# Substitutions in a minibinder against a Verrucomicrobiota RNA-binding protein

The target is an RNA-binding protein from Verrucomicrobiota, and the sequence used here may be just one domain of it. Its site is a mostly helical surface that mixes charged side chains with small and hydrophobic ones.

Target sequence: MPLPLTYLLIDGHSVIHAWPELLREHRAAARRHLARIELLKRLRNLQDMSGMQVVVVFDGAKQGTNEEREPQGLQIIYADPGTTADTIIERLVARYAKERPLRVVSADGMVRETILSLGAEWISPEILRSLCDGAESQMRSRLA

Starting binder, 81 residues: MEEIREYIKEQARKIVEEGSKEAFNRFAREVYDAAEEIARRRGLSEREAIYFARAAVRLLLREYRREARRRGVPPLKPFSS

Co-folded model of the target and the binder:
Amino acid sequence: MPLPLTYLLIDGHSVIHAWPELLREHRAAARRHLARIELLKRLRNLQDMSGMQVVVVFDGAKQGTNEEREPQGLQIIYADPGTTADTIIERLVARYAKERPLRVVSADGMVRETILSLGAEWISPEILRSLCDGAESQMRSRLA
Amino acid sequence: MEEIREYIKEQARKIVEEGSKEAFNRFAREVYDAAEEIARRRGLSEREAIYFARAAVRLLLREYRREARRRGVPPLKPFSS
Repeated sequence: MPLPLTYLLIDGHSVIHAWPELLREHRAAARRHLARIELLKRLRNLQDMSGMQVVVVFDGAKQGTNEEREPQGLQIIYADPGTTADTIIERLVARYAKERPLRVVSADGMVRETILSLGAEWISPEILRSLCDGAESQMRSRLA
Repeated sequence: MEEIREYIKEQARKIVEEGSKEAFNRFAREVYDAAEEIARRRGLSEREAIYFARAAVRLLLREYRREARRRGVPPLKPFSS
């Protein structure tokens, strides 16, 4: 049987606050929207180069629809009012960890404990940044 | 939570007896599902049900650590603290 596709579930807020370049953009009122745009650009490169399916979850529904699917397969989920990115990620792990490898990126220690219990792997936001850097470097090599 | 607490303690004992990460993950998912179902039958919102299920899994982790300590068995690596 073929191996199941690995899903990488990302708490978008955790990453934006953990990466200095994104936090800088996020805190600058005139540039705050650019942090999400840059994060998504980095994640598209990672998905393209790694073969993982990337799912990024943001709190707060505004900036668009509740769920978006890009033509290239990057999945973006916005938490409904009354829920959070953390709870969406934990529920996805509870439901799907039996069926496929799941990796979770979050800075929250309680989230980490929960998803490890449910059977997902945890990746720090700092390690995610390194993976994204590597994917970008690999992409540039192909264009050379 | 009292309704499910004894169930959770029983699952924790089973996890220690089996002694594998895979058993822990399986029982944790079962606890999550059971807690979510109880919350839904009580008419709680989706948000409330998810929080109840999270709390149940966290209680399982605490009960697992307690039972492992009681038996003198070191907890499985990601769950040791």

The starting binder approached the site with its second and third helices and a C-terminal loop. These faced two helical stretches of the target, roughly T87 to K98 and M110 to L118, along with loop residues G82, T83 and G119. All structures and outcomes here were computed, and no binding was tested in the lab. Each trial was made on, and compared with, the best design so far, called the working design. Substitutions always refer to the binder.

## Trial 1: R54W

R54W scored far below the working design. R54, on helix 3, had formed a salt bridge with the target's E90, and with tryptophan there the binder could not be placed reliably. A bulky neutral ring cannot replace that charge pairing, which probably contributed to the drop.

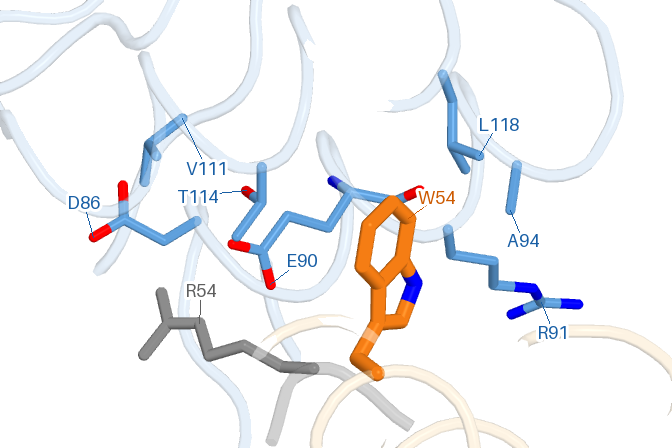
R54W near target E90, R91 and T114, with the old side chain gray, the new one orange and target residues blue. Throughout, dashed lines are the polar contacts of just the one model drawn; some don't hold up in repeat predictions, and the text doesn't count them.

## Trial 2: N25T+L61I+F79Y

This combination also fell far below the working design, with no dependable binding mode. N25 had hydrogen-bonded to the target backbone at L116 and S117, while L61 lay against target E113 and F79 against L116 and S117. Threonine and isoleucine branch close to the backbone and suit helices less well than leucine does, but no single cause could be picked out.

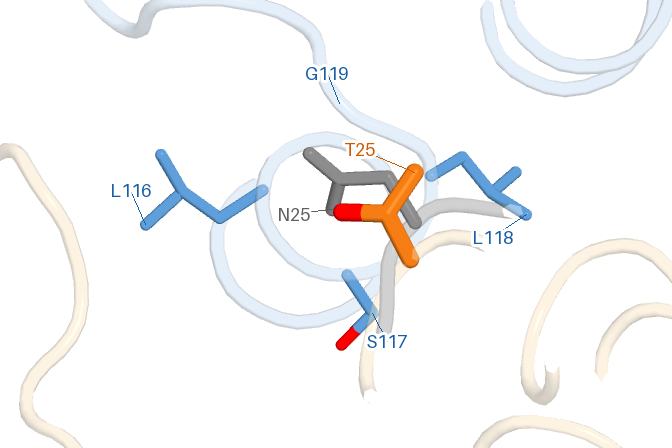
N25T beside target L116, S117, L118 and G119.

## Trial 3: N25F+Y32L+R58Y

The variant scored far below the working design, and its placement was uncertain. It gave up N25's hydrogen-bonding amide, the Y32 ring that rested on target A94 and L118, and R58's salt bridge to target E113. Any of these losses could have mattered.

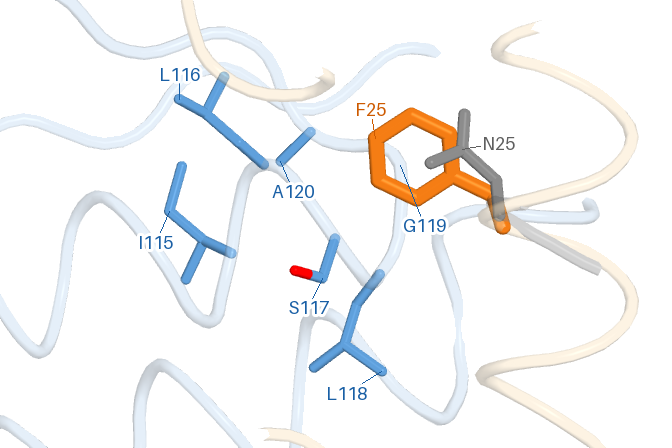
N25F near target L116 to G119, with the variant overlaid on the earlier design's pose.

## Trial 4: E36D

E36D scored about level with the working design and was not kept. On helix 2, aspartate made the same salt bridge to target R91 that glutamate had. The position apparently tolerated a shorter side chain when the negative charge stayed.

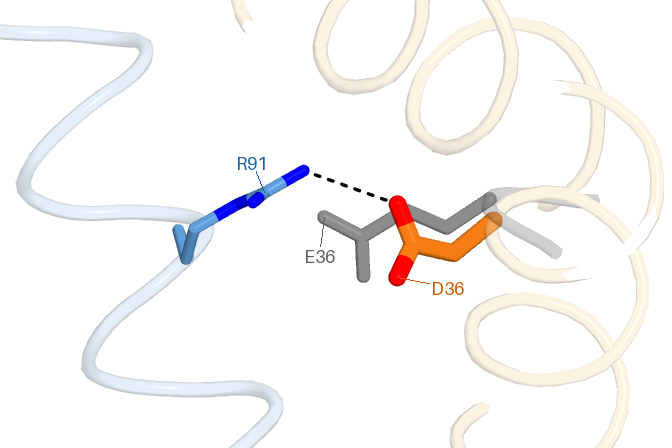
E36D next to target R91.

## Trial 5: N25Y

N25Y landed far below the working design. Tyrosine still touched target S117, L118 and G119 but lost asparagine's backbone hydrogen bonds. Elsewhere, binder Y32 gained a hydrogen bond to target E90 and contact with T114, while binder A28 left S117 and R47 left G82. In this background, the new contacts seemingly did not make up for the lost ones.

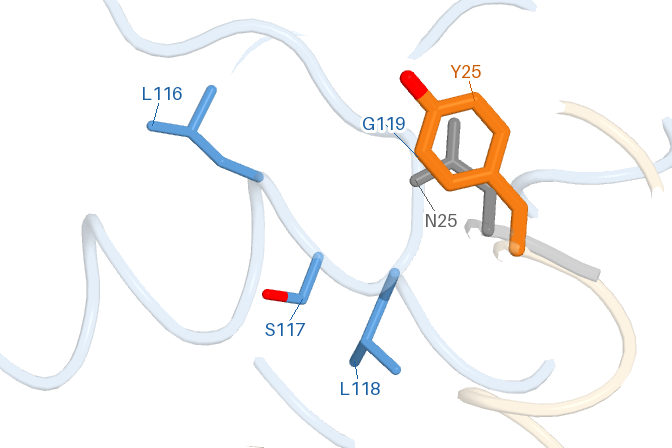
N25Y alongside target L116, S117, L118 and G119.

## Trial 6: E36K

Lysine at 36 scored far below the working design and left no reliable docking arrangement. It put a positive charge where glutamate had paired with target R91. Since aspartate had been tolerated, charge repulsion is the likeliest explanation.

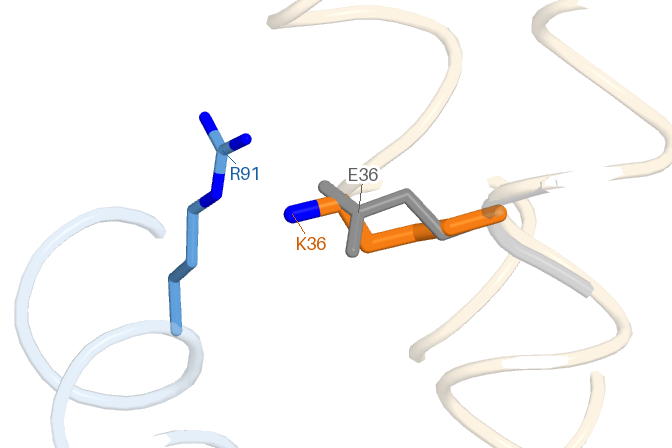
E36K near target R91, with the variant overlaid on the earlier design's pose.

## Trial 7: R58G

R58G came in far below the working design. Arginine had lain against target M110 and paired with E113, whereas glycine made no lasting contact, and binder Y51 also lost touch with target T87. Glycine destabilizes helices too, so the cost may have been partly structural.

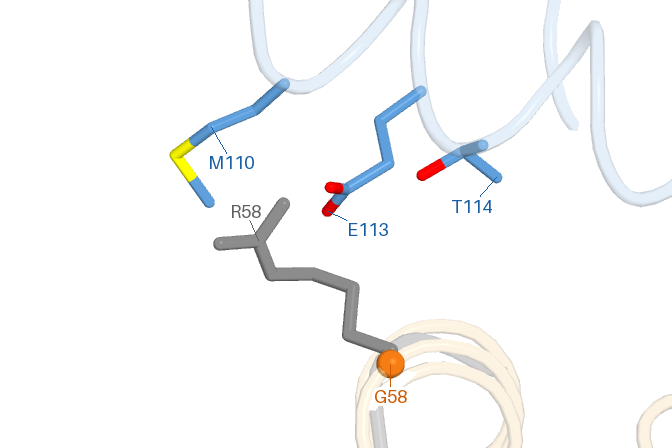
R58G opposite target M110, E113 and T114.

## Trial 8: A28Y+R54Q+R58L

Together these scored far below the working design, with no trustworthy placement. The arginines that had paired with target E90 and E113 both became neutral, and a large ring replaced the small A28 next to target S117. Lost charge pairing would fit trials 1 and 7, though crowding at 28 was also possible.

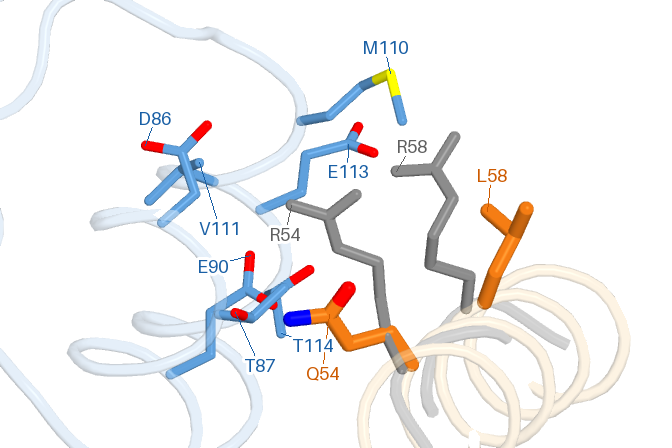
R58L and R54Q near target E90, M110 and E113, with the variant overlaid on the earlier design's pose.

## Trial 9: V16L+Y32K+R47E

This trio finished far below the working design and could not be docked with confidence. V16, on helix 1, had no regular target contact. Y32K put a charge against the hydrophobic target residues A94 and L118, and R47E removed the arginine that had hydrogen-bonded to the backbone of target G82. Either interface change was a plausible cause.

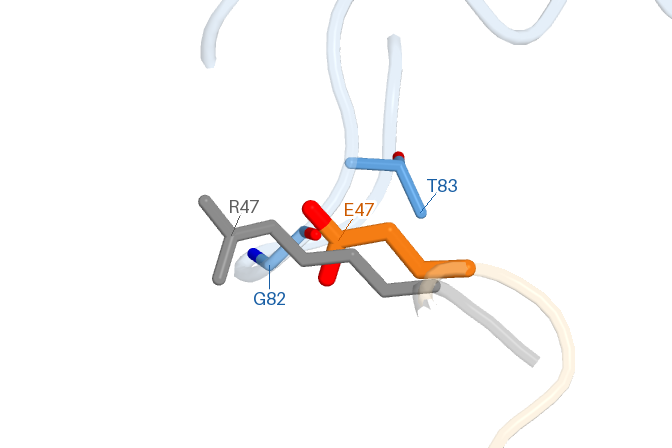
R47E near target G82 and T83, with the variant overlaid on the earlier design's pose.

## Trial 10: E18S+F24Y+Y32D

The result was again far below the working design, without a settled binding mode. E18 had been away from the interface, and F24Y added a hydroxyl to a ring touching target S117. Y32D looked the harshest, since a short acid covers target A94 and L118 poorly and would sit near E90, but it was not tested alone.

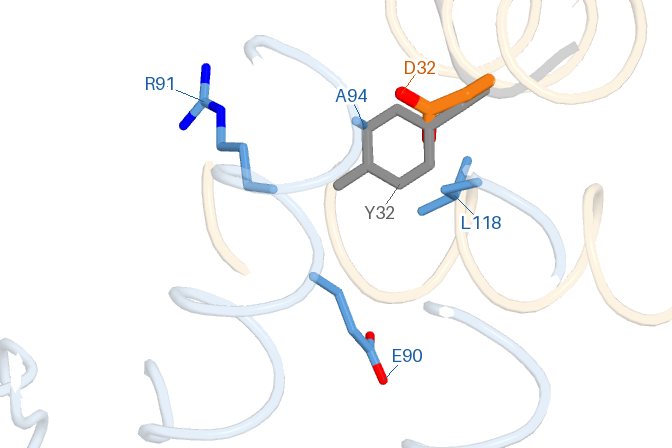
Y32D near target E90, A94 and L118, with the variant overlaid on the earlier design's pose.

## Trial 11: Y32L+E36D+F79Y

These substitutions scored far below the working design, and the binder's position became uncertain. E36D alone had been neutral, so suspicion fell on the loss of the Y32 ring over target A94 and L118, or on the hydroxyl added to F79 beside target L116 and S117.

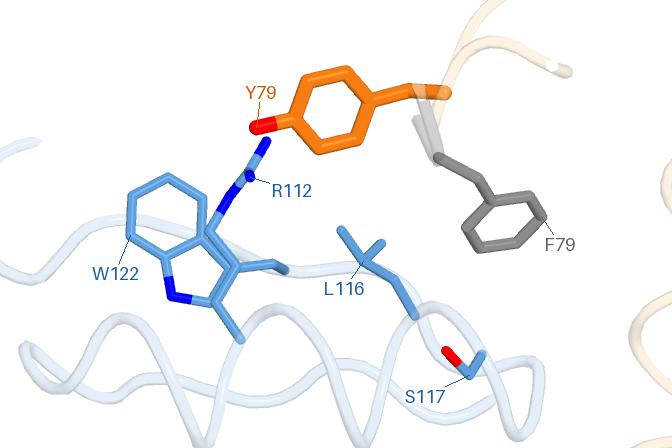
F79Y near target L116, S117 and W122, with the variant overlaid on the earlier design's pose.

## Trial 12: A28L+R40Y+S81F

This set ended far below the working design, with no convincing placement. R40Y removed a positive charge close to target R91, which in principle should ease repulsion. However, A28L added bulk against target S117, and S81F enlarged a terminal residue that had only grazed target E113. Their effects could not be separated.

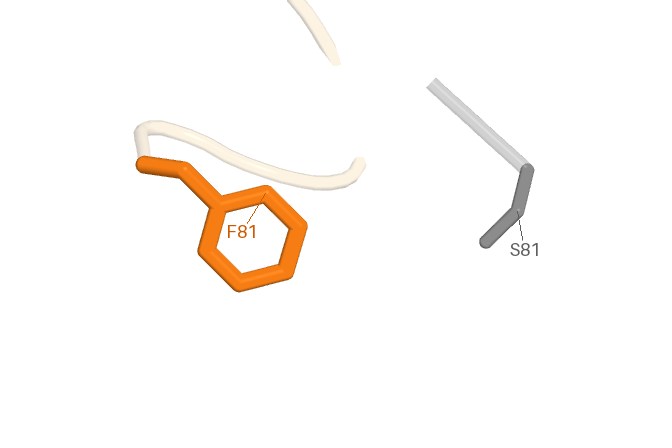
S81F, with the variant overlaid on the earlier design's pose and no target residue close enough to draw.

## Trial 13: N25P+R40Y+L61A

The variant scored far below the working design and had no dependable orientation on the target. Proline removed N25's hydrogen bonds and may have distorted helix 2. Alanine shortened the side chain that had reached target E113, and any relief from removing R40's charge near target R91 went unseen.

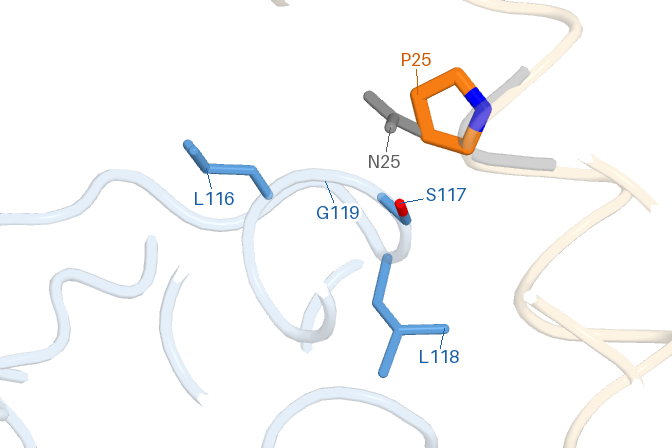
N25P beside target L116, S117, L118 and G119.

## Trial 14: Y32R+R47E+Y51D

These three fell far below the working design, again without a reliable placement. Charged residues replaced the rings that had touched target A94 and L118 (Y32) and T87 (Y51), and R47 lost the group that had bonded to target G82. Poorer packing and altered charge could both have contributed.

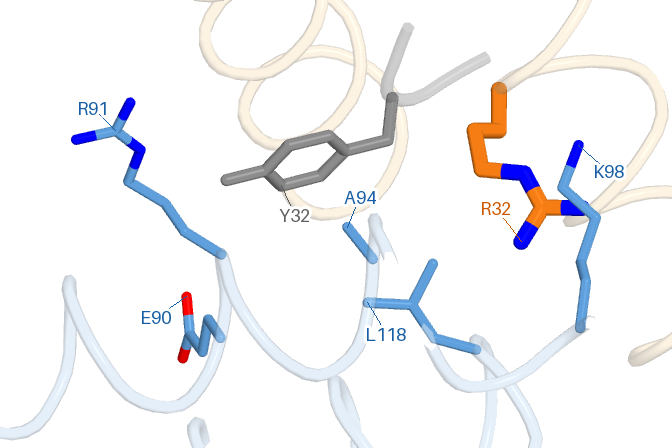
Y32R among target E90, R91, A94, K98 and L118.

## Trial 15: R26E

R26E scored above the working design and was carried forward. Neither residue at this helix 2 position made a persistent target contact, so the contacts did not explain the gain. The charge reversal may have stabilized the binder or suited the target's basic R91, R95 and K98 at long range.

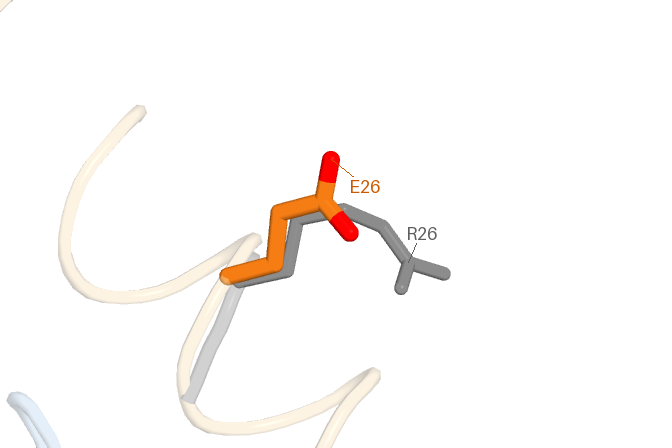
R26E, with no target residue close enough to draw.

## Trial 16: R40E+R41E+I50L

Added to R26E, this combination scored above the working design and replaced it. R40E removed the positive charge near target R91, though neither new glutamate contacted the target steadily. L50 touched target T87 and R91, as isoleucine had.

Elsewhere, binder R54 gained contact with target M110, and the bridge from R58 to target E113, seen at the start, showed up again. Binder E36 lost its bridge to R91, and E46 came near the like-charged target D80. Reduced repulsion around R91 was a reasonable explanation, but no substitution was isolated.

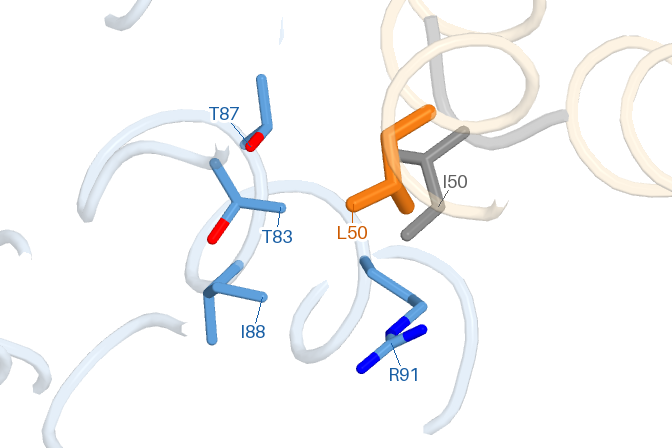
I50L near target T83, T87, I88 and R91.

## Trial 17: Y51E+L61N+R65L

This variant scored below the working design and was dropped. All three helix 3 positions lost their target contacts: Y51 with T87, L61 with E113, and R65 its salt bridge to E113. Binder Y32 gained contacts with target E90 and T114, including a hydrogen bond to E90, but these apparently did not compensate.

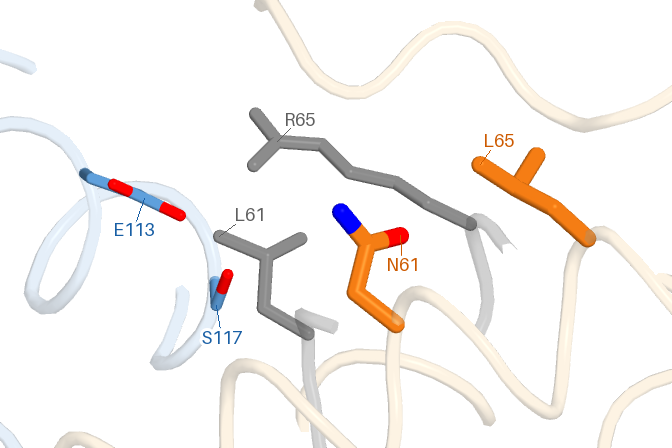
L61N and R65L near target E113 and S117.

## Trial 18: A28D+R29W+R47H

The trio scored far below the working design, and the binder moved to a different pose. A28 had touched target S117, R29 had lain along A94, K98 and L118 while hydrogen-bonding to the L118 backbone, and R47 had bonded to G82.

Now binder D28 met target P81 and G82, W29 sat among target residues including H13, R32 and R36, and H47 bonded to target D108. These contacts belonged to another arrangement and did not strengthen the original interface in the prediction.

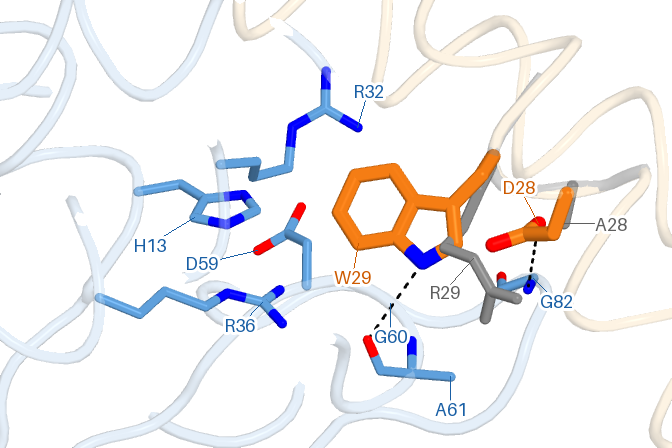
R29W and A28D near target H13, R32, R36 and G82, with the earlier binder overlaid on the variant's pose.

## Trial 19: N25Y+D33I+E36D

This combination scored above the working design and was kept. D33 had made no lasting contact, whereas I33 rested against target A94 and R95, a sensible setting for a hydrophobic side chain. D36 paired with target R91, where E36 had by then been pairing with R95. Y25 again traded backbone hydrogen bonds for contact with target S117 to G119, while binder Y32 gained E90 and T114 and A28 left S117.

Alone in the starting design, N25Y had scored far lower and E36D level. That made I33 an attractive explanation, but the substitutions kept from trials 15 and 16 had also changed the background, so the credit could not be assigned.

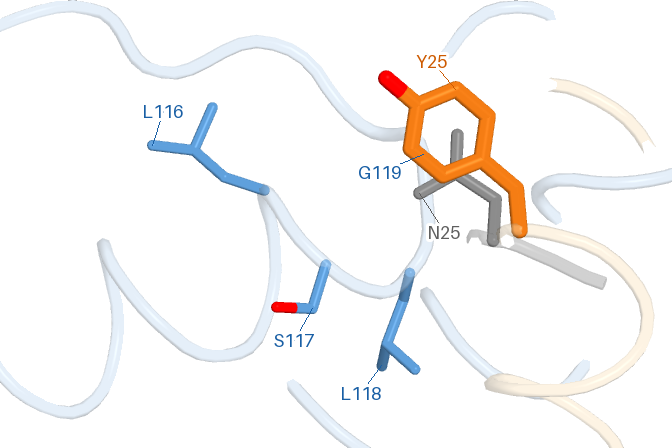
N25Y against target L116, S117, L118 and G119.

## The resulting design

The best design overall carried N25Y+R26E+D33I+E36D+R40E+R41E+I50L. It scored far above the starting design, and its interface was predicted with confidence.

Final sequence: MEEIREYIKEQARKIVEEGSKEAFYEFAREVYIAADEIAEERGLSEREALYFARAAVRLLLREYRREARRRGVPPLKPFSS

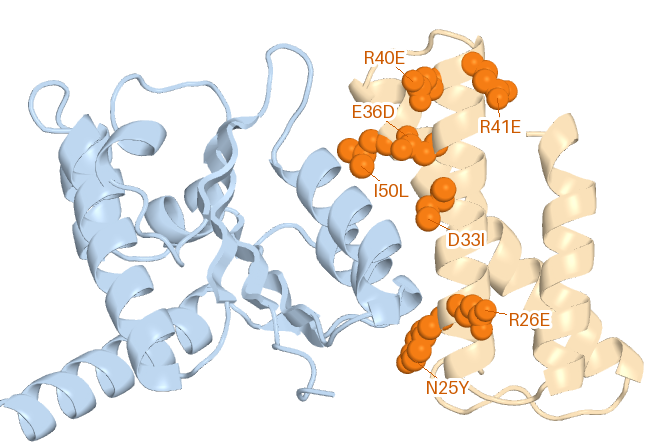
The whole final complex, with the target pale blue, the binder pale orange and side chains that differ from the start as orange spheres.

## What this target wants from a binder

The predictions favor a helix that covers the target's A94, T114 and S117 to G119 with aromatic and hydrophobic side chains. In the final binder, F24, Y25, Y32 and I33 did this, with R29 lying along target K98 and bonding to the L118 backbone. Y32 also hydrogen-bonded to target E90. Every variant replacing it scored far lower, though always with other substitutions present. Tyrosine at 25 depended on context.

They also favor matched charges: acids at binder 36 and 46 for target R91, and arginine at 54 for target D86 and E90, with L50 resting against D86. Arginine at 58 appeared worth keeping, although it was not among the final design's steady contacts. Glutamate was favored over arginine at 26 and, as part of a combination, at 40 and 41.

The clearest things to avoid, by these predictions, are lysine at 36, tryptophan at 54 and glycine at 58. Combinations that put larger residues at 28, or stripped the helix 3 contacts with target T87 and E113, also scored lower.